# Recognition of an Albugo glutaredoxin domain by a helical minibinder

The starting design was an 81-residue minibinder that laid its first and third helices against a glutaredoxin domain-containing protein from Albugo.

Target sequence: MSKEFVENEIKVNPVVVFSKSYCPFCTKTKSLLAKHSAKHKVIELDLVQDGEAIQATLHEMTGQNTVPNIFIGGQFVGGNSDLQKLEKEGVLVEKLKACGAI

Starting binder sequence: GPEEEMKELMKIYLEGMLDEHEKNGISKEVREKVRKIFLKKLKKEVPEEELVAEVFQKAIDLAKNRDEEKIMEIMEKKFGQ

The predicted pose of the binder on its target:
């Protein structure tokens, strides 16, 4: 159900951002990915019918109950601060290339 | 500047959380108290991003059970004086 959905989205998309449309940290994440022209899928949990169930599944799978909840190349990254850290450390582009997002 | 821009974004975030509280039946009185606590905090400083995200999500989860007392407790503890 929600687990199969989440696992499939993570598998078929180079980058998946589980997001809420009103969250500024989700906006920062989307902006950074767009800056790199990275292919990414956004799932706005506040705008989809099963958003609460999806978020609960993400919490169980990852231990993170917050948004953004970010996957790159099928691997859990964490939230916006984790993504920004990868950028500051100079490794974000490498990860994006490795999964075909850029 | 960047701090003032983040304060405005945090106000938008606050209203989004309060809309979720309203949808779950949290009273207007509690929503107004929560707003006052957080806006007072923002006048002093912009809280750490991860702290805000964690507390706001926990408050949303508590709202699903209409647990107004615990919502007030966490907001006061983390953002109160």
């Amino acid at each position: 159900m929600s687990k199969e959905f989440v696992e499939n989205e993570i598998k078929v998309n180079p980058v998946v951002v589980f997001s809420k449309s009103y969250c500024p940290f989700c906006t920062k994440t989307k902006s950074l990915l767009a800056k790199h022209s990275a292919k990414h899928k956004v799932i706005e949990l506040d705008l989809v019918q099963d958003g609460e169930a999806i978020q609960a599944t993400l919490h169980e799978m990852t231990g993170q109950n917050t948004v953004p909840n970010i996957f790159i190349g099928g691997q859990f990254v964490g939230g916006n601060s984790d993504l920004q850290k990868l950028e500051k450390e100079g490794v974000l582009v490498e990860k994006l290339k490795a999964c075909g997002a850029i | 500047g960047p701090e003032e821009e983040m304060k405005e974004l945090m106000k938008i975030y606050l209203e989004g959380m309060l809309d979720e509280h309203e949808k779950n039946g949290i009273s207007k009185e509690v929503r107004e108290k929560v707003r006052k606590i957080f806006l007072k905090k923002l006048k002093k400083e912009v809280p750490e991003e991860e702290l805000v995200a964690e507390v706001f999500q926990k408050a949303i989860d508590l709202a699903k059970n209409r647990d107004e007392e615990k919502i007030m407790e966490i907001m006061e503890k983390k953002f109160g004086q």

All structures and effects on binding described here were computed from models of the interface, and none was measured.

The binder's first helix covered the target stretch Tyr22, Cys23, Pro24 and Phe25. Binder Tyr13 lay across the whole stretch, with Leu9 against target Pro24 and Met10 against target Phe25. Binder Glu20 formed a salt bridge with target Lys20 and a hydrogen bond with target Tyr22.

From the third helix, binder Glu49 and Ala53 also met target Phe25. Binder Glu49, Glu50, Gln57 and Asp61 hydrogen-bonded to target Asn80, Ser81, Gln55 and Asn65, respectively. Each round made swaps in the best binder so far, called the reference.

## The binder residues around target Phe25

In round 1, the Glu49Phe and Glu50Arg swaps were predicted to reduce affinity greatly. These neighbouring glutamates had hydrogen-bonded to target Asn80 and Ser81, and Glu49 had also rested on target Phe25. The variant could not be placed reliably on the target, so its contacts were unknown. Phenylalanine has no polar group and arginine reverses the charge, so the pair may have removed a polar anchor of the third helix.

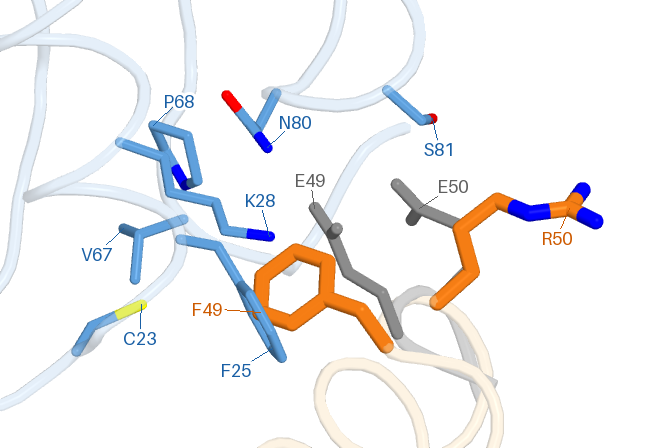
Glu49Phe and Glu50Arg are overlaid on the reference pose near target Phe25, Asn80 and Ser81, with old side chains gray, new ones orange and target residues blue. Dashes in these pictures mark polar contacts in a single prediction; the description keeps to bonds found in a majority of the models.

Round 2 combined Ile12Lys with Glu49Met, and predicted affinity was severely compromised. Binder Ile12, on the first helix, had only grazed target Tyr22. No dependable arrangement emerged for the variant. Methionine could in principle cover an aromatic ring, but it would be a poor substitute for glutamate in the hydrogen bond to target Asn80. The added lysine might equally have contributed.

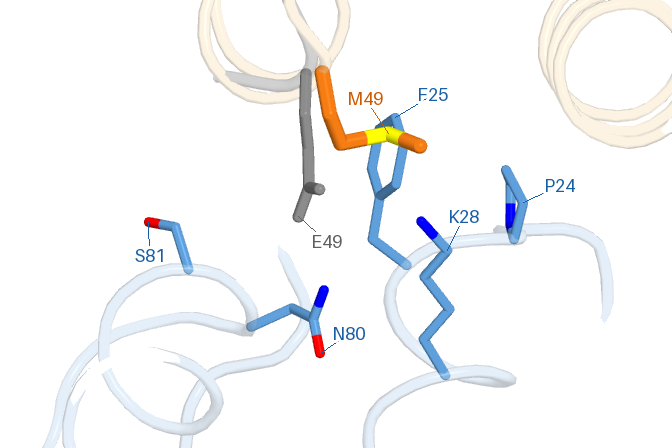
Glu49Met is overlaid on the reference pose beside target Phe25, Asn80 and Ser81.

Round 3 turned to Tyr13Met, which hurt predicted binding badly. The binder's tyrosine had spanned target Tyr22 through Phe25, and without it the binder's position became uncertain. A broad, rigid ring suits a surface of proline and aromatic side chains, and a slender, flexible methionine probably could not cover the same area.

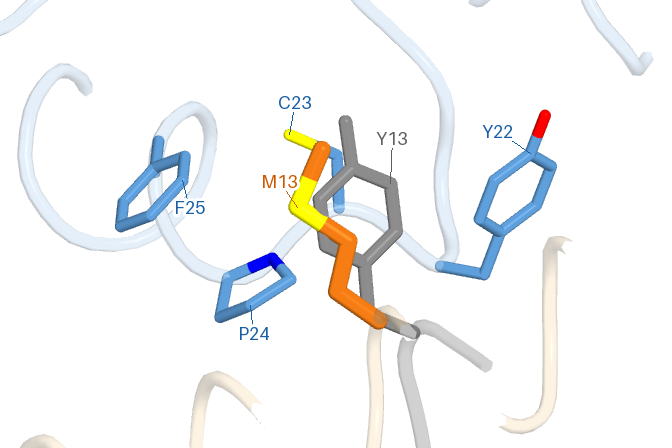
Tyr13Met is shown with target Tyr22, Cys23, Pro24 and Phe25.

## The flanks at target Lys20 and Asn80

The Glu20Lys and Ile60Lys swaps of round 4 sharply lowered computed affinity. Binder Glu20 had engaged target Lys20 and Tyr22, while binder Ile60, on the third helix, had brushed the same two residues. The variant gave no trustworthy pose. Two new positive charges near a target lysine made repulsion a plausible cause, although the share of each swap was unresolved.

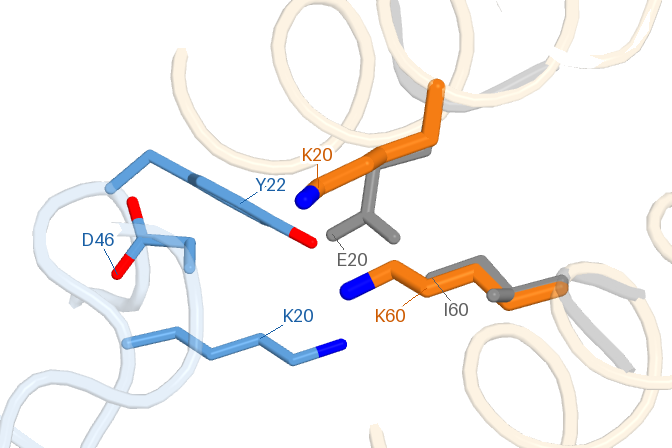
Glu20Lys and Ile60Lys are overlaid on the reference pose near target Lys20, Tyr22 and Asp46.

For Glu49Leu, alone in round 5, predicted affinity was heavily compromised. Leucine still lay against target Phe25 but could not keep the hydrogen bond to target Asn80. Binder Ala53 also lost contact with that phenylalanine, and a new hydrogen bond from binder Gln57 to target Lys20 did not compensate. Hydrophobic contact at position 49 thus appeared insufficient without the polar tip of glutamate.

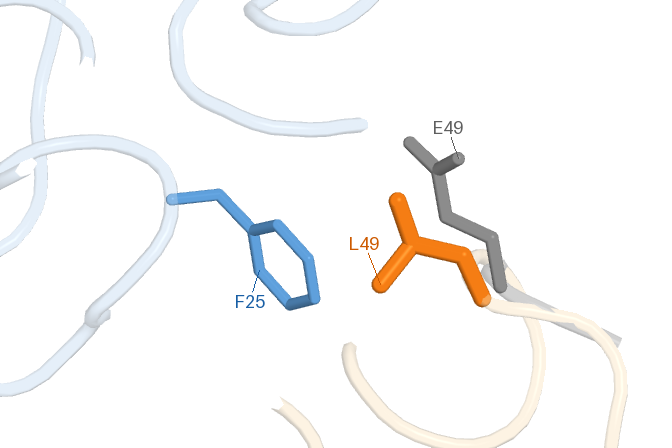
Glu49Leu is shown beside target Phe25, with the old binder overlaid on the new pose.

## The surface around target Pro24

Round 6 concerned Leu9Tyr, which left modelled binding about the same. Both side chains leaned from the first helix onto target Pro24. The site apparently had room for a ring, but the extra bulk found no new partner.

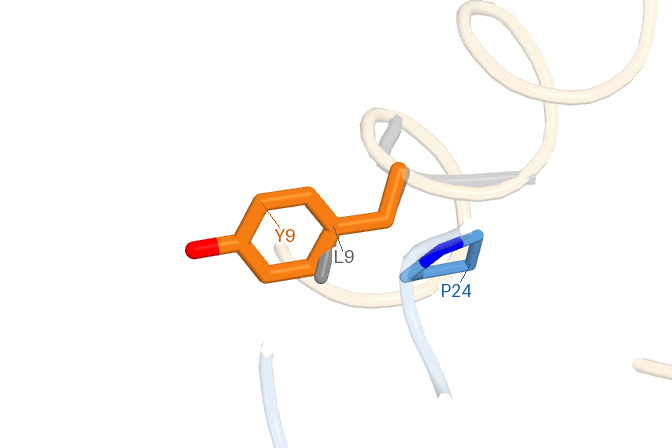
Leu9Tyr is shown against target Pro24.

The Tyr13Thr swap in round 7 was predicted to weaken affinity greatly. No reliable placement replaced the tyrosine's fit across target Tyr22 through Phe25. Threonine is short, and its branched side chain is less favourable in a helix. Since the longer, helix-compatible methionine had also fared poorly, loss of the ring was the simpler explanation.

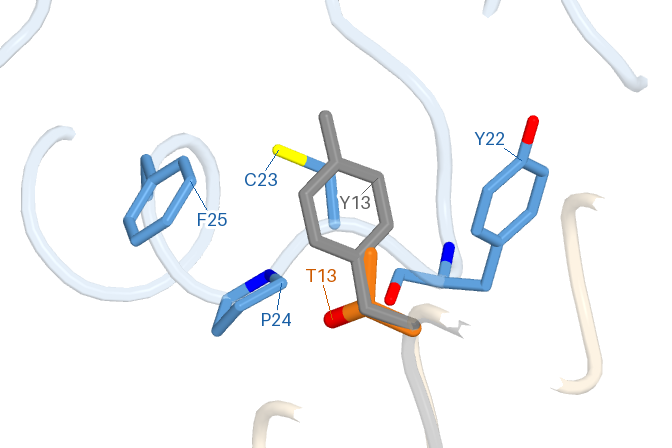
Tyr13Thr is overlaid on the reference pose with target Tyr22, Cys23, Pro24 and Phe25.

With Tyr13Arg and Gly16Lys in round 8, computed affinity was severely impaired. Binder Gly16, about a turn beyond Tyr13, had made only glancing contact with target Tyr22. The new complex was too uncertain for its contacts to be read. A charged arginine seemed ill suited to the largely nonpolar patch, although the lysine's effect could not be separated from it.

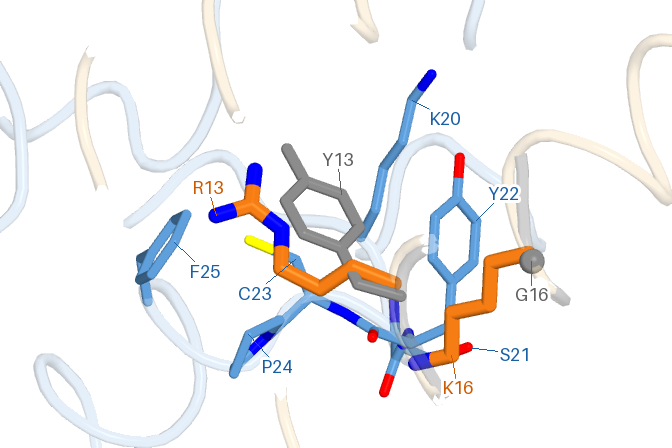
Tyr13Arg and Gly16Lys are overlaid on the reference pose along target Lys20 through Phe25.

Round 9 brought Gly16Ser and Ala53Glu, which together made little difference to predicted binding. Serine, like glycine, scarcely reached target Tyr22. Binder Glu53 kept alanine's contacts with target Phe25 and Thr66 and added target Val67. Elsewhere, binder Leu9 gained contact with target Phe25, but binder Glu20 let go of target Lys20 and Tyr22, and binder Glu50 approached the similarly charged target Asp82. Gains and losses may have cancelled.

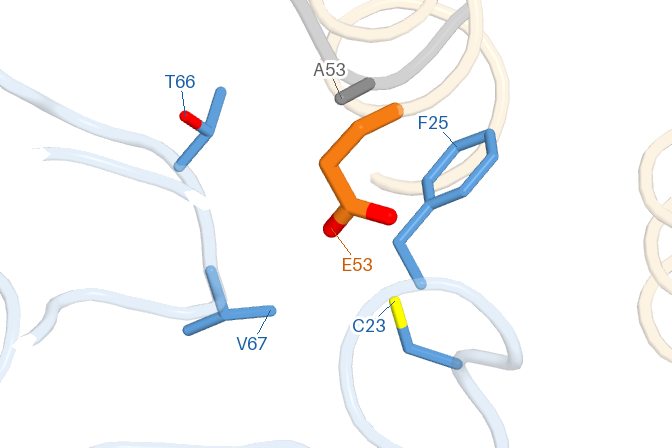
Ala53Glu is shown with target Cys23, Phe25, Thr66 and Val67.

The Leu9Phe swap of round 10 was essentially neutral for predicted affinity. Phenylalanine met target Pro24 just as leucine and tyrosine had. In this design, position 9 seemed to accept either an aliphatic or an aromatic surface against the proline.

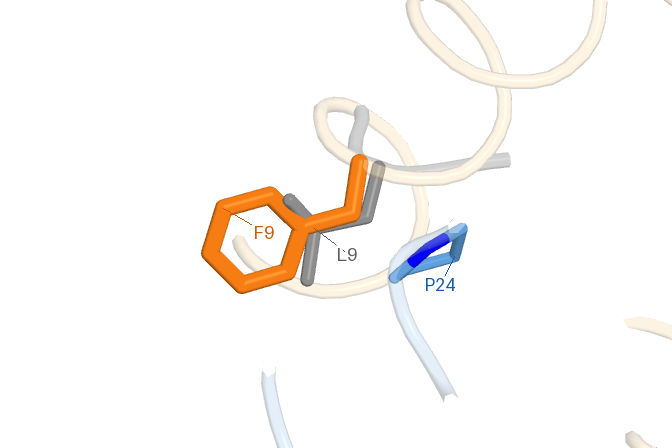
Leu9Phe is shown against target Pro24.

## The rim and the positions beyond it

For Asp61Asn and Lys64Asn in round 11, modelled affinity was about unaltered. Binder Asp61 had hydrogen-bonded to target Asn65, and binder Lys64 had lain against target Glu52. The two asparagines only skimmed those partners. These contacts far along the third helix probably contributed little, as is common where water competes for polar groups. The starting design remained the reference.

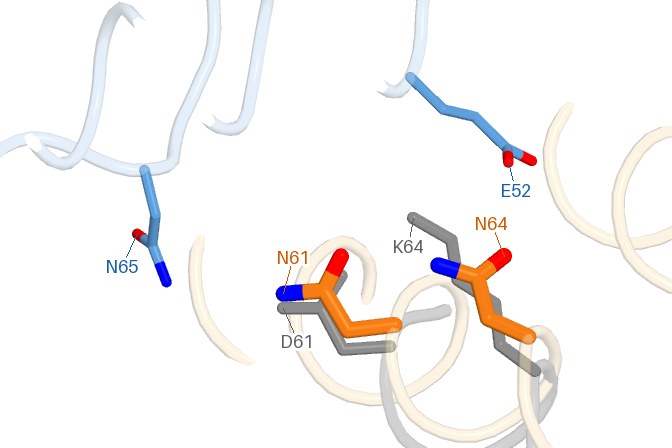
Asp61Asn and Lys64Asn are shown with target Glu52 and Asn65.

Round 12 took up Asp19Val and Val34Leu, which helped predicted binding and were carried into a new reference. Neither position, on the first and second helices respectively, held a steady contact with the target before or after. Elsewhere, binder Met6, Ile12 and Glu49 gained packing against target Phe25, Pro24 and Asn80, respectively. Binder Glu20 lost its salt bridge and hydrogen bond, and binder Gln57 lost its bond to target Gln55. The swaps may have adjusted how the helices sat together, but direct contacts did not explain the gain.

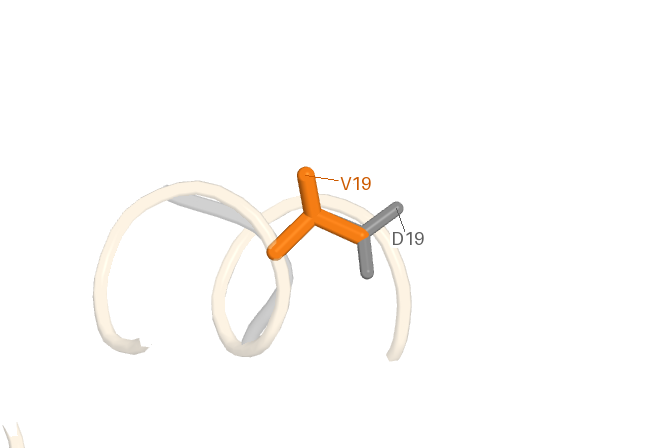
Asp19Val is shown with the old binder overlaid on the new pose and no target residue near enough to draw.

## The face from target Pro24 to Val67 and Ser81

In round 13, the Ile12Ala and Glu49Asn swaps greatly reduced predicted affinity. Binder Ala12 lost isoleucine's contact with target Pro24 and merely brushed target Tyr22. Binder Asn49 still touched target Phe25 but no longer engaged target Asn80 or Ser81. The binder shifted, regaining the polar bonds lost in round 12 while its Met6 and Val52 left target Phe25 and its Ala53 left target Thr66. Both swaps shortened a side chain, and the recovered bonds apparently could not repay the lost contacts.

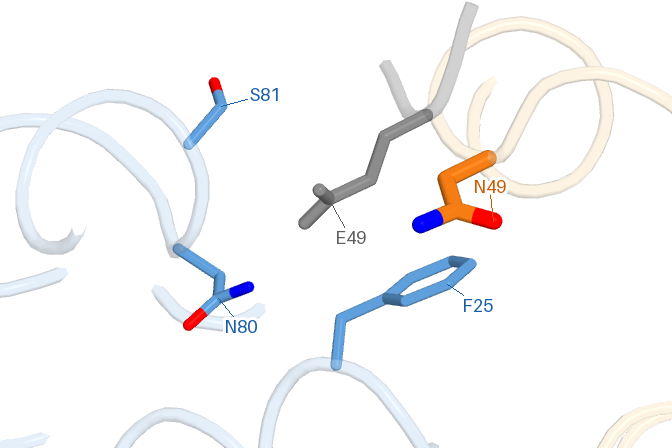
Glu49Asn is shown with target Phe25, Asn80 and Ser81.

For Gln57Glu in round 14, predicted affinity was improved, and the swap joined the reference. The glutamine, on the third helix, had rested on target Thr66 and hydrogen-bonded to the backbone of target Val67. Glutamate kept both interactions and added a salt bridge to target Lys20 and a hydrogen bond to target Gln55, although binder Met6 slipped off target Phe25. The likely advantage was a complementary charge delivered with almost no change of shape.

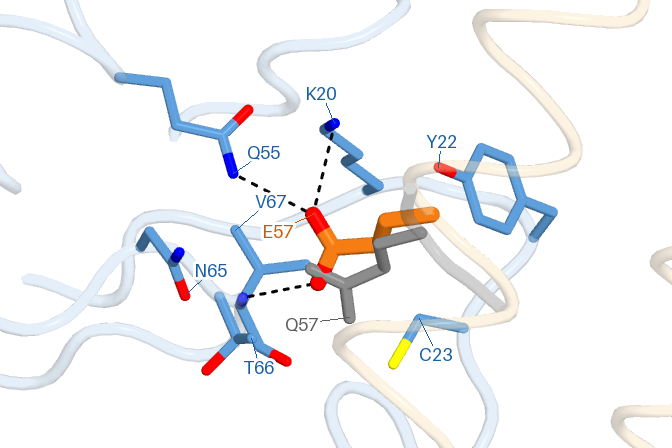
Gln57Glu is shown among target Lys20, Gln55, Thr66 and Val67.

Round 15 paired Leu9Phe with Glu50Tyr, which badly damaged computed binding. In this reference, binder Leu9 touched target Pro24, Phe25 and Lys28, and phenylalanine kept only the proline and lysine. Binder Tyr50 hardly reached target Thr66, and while it removed a negative charge near target Asp82, it gave up the hydrogen bond to target Ser81. Binder Ala53 left target Phe25, and binder Glu57 traded target Gln55 and Thr66 for a bond to target Tyr22. The earlier tolerance of Leu9Phe cast suspicion on Glu50Tyr, but the reference had since changed, so neither swap was isolated.

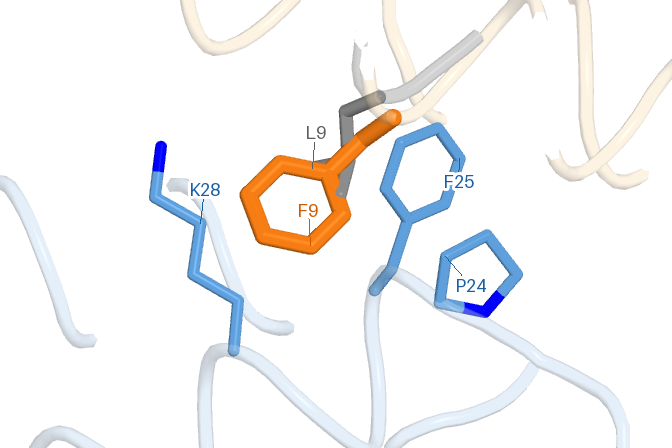
Leu9Phe is shown with target Pro24, Phe25 and Lys28.

## Both helices near target Tyr22

The Gly16Asn and Ile60Val swaps of round 16 enhanced predicted affinity, and both entered the reference. Binder Gly16 had by then had no lasting target contact, whereas asparagine lay against target Tyr22 and hydrogen-bonded to its backbone. Binder Val60 preserved isoleucine's contact with the same tyrosine. Binder Met6 returned to target Phe25, and binder Glu57 settled against target Val67. The new backbone bond offered a plausible explanation, since the shorter serine had made none, but the smaller valine may also have eased the fit.

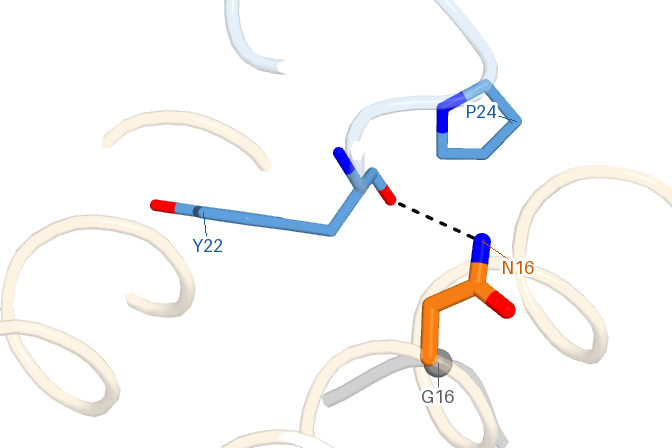
Gly16Asn is shown with target Tyr22 and Pro24.

With Tyr13Ile and Ala53Asn in round 17, predicted affinity was severely compromised, and the reference was kept. Binder Tyr13 had still covered target Tyr22 through Phe25, and binder Ala53 had sat against target Phe25 and Thr66. No credible binding geometry was obtained for the variant. The result agreed with every other removal of the tyrosine ring, though the asparagine could have added to the loss.

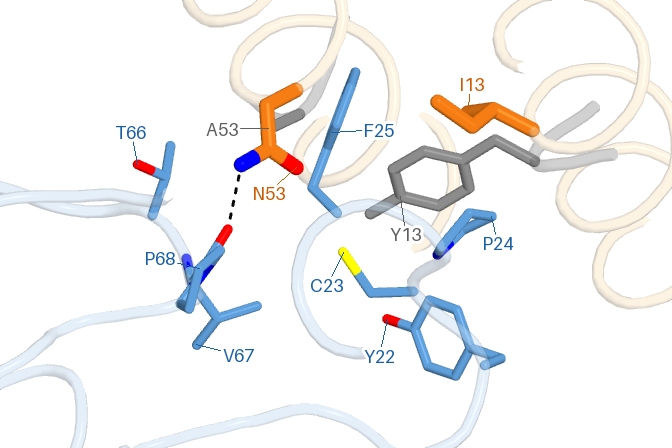
Tyr13Ile and Ala53Asn are shown with target Tyr22 through Phe25 and Thr66 through Pro68.

## The interface as a whole

The best design was the reference from round 16, whose predicted binding was far better than that of the start. It carried Gly16Asn, Asp19Val, Val34Leu, Gln57Glu and Ile60Val.

Final binder sequence: GPEEEMKELMKIYLENMLVEHEKNGISKEVREKLRKIFLKKLKKEVPEEELVAEVFEKAVDLAKNRDEEKIMEIMEKKFGQ

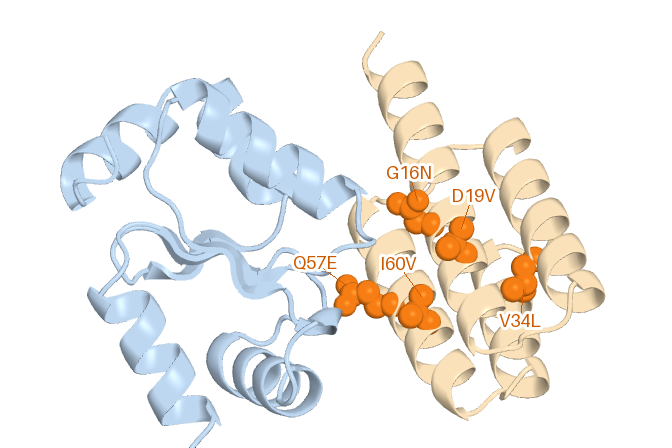
The final complex is shown with the target pale blue, the binder pale orange and the side chains that differ from the start as orange spheres.

The predictions favoured a binder that enclosed target Pro24 and Phe25 in nonpolar surface, with Tyr13 at the centre and binder Met6, Leu9, Met10, Ile12, Val52 and Ala53 around it. They also favoured glutamate at binder position 49, long enough to lie on target Phe25 while bonding to target Asn80, and at position 57, where it joined target Lys20, Gln55 and the Val67 backbone. Binder Asn16 and Val60 were favoured as a pair around target Tyr22, as were binder Val19 and Leu34 away from the contact surface.

On the starting design, the models allowed an aromatic ring at binder position 9, glutamate at 53 together with serine at 16, and asparagines at 61 and 64. They argued against replacing binder Tyr13 with a nonaromatic residue or Glu49 with a hydrophobic one. On the weaker evidence of paired swaps, they also discouraged shortening binder residues 12 and 49, placing lysines opposite target Lys20, and giving up the bond from binder Glu50 to target Ser81.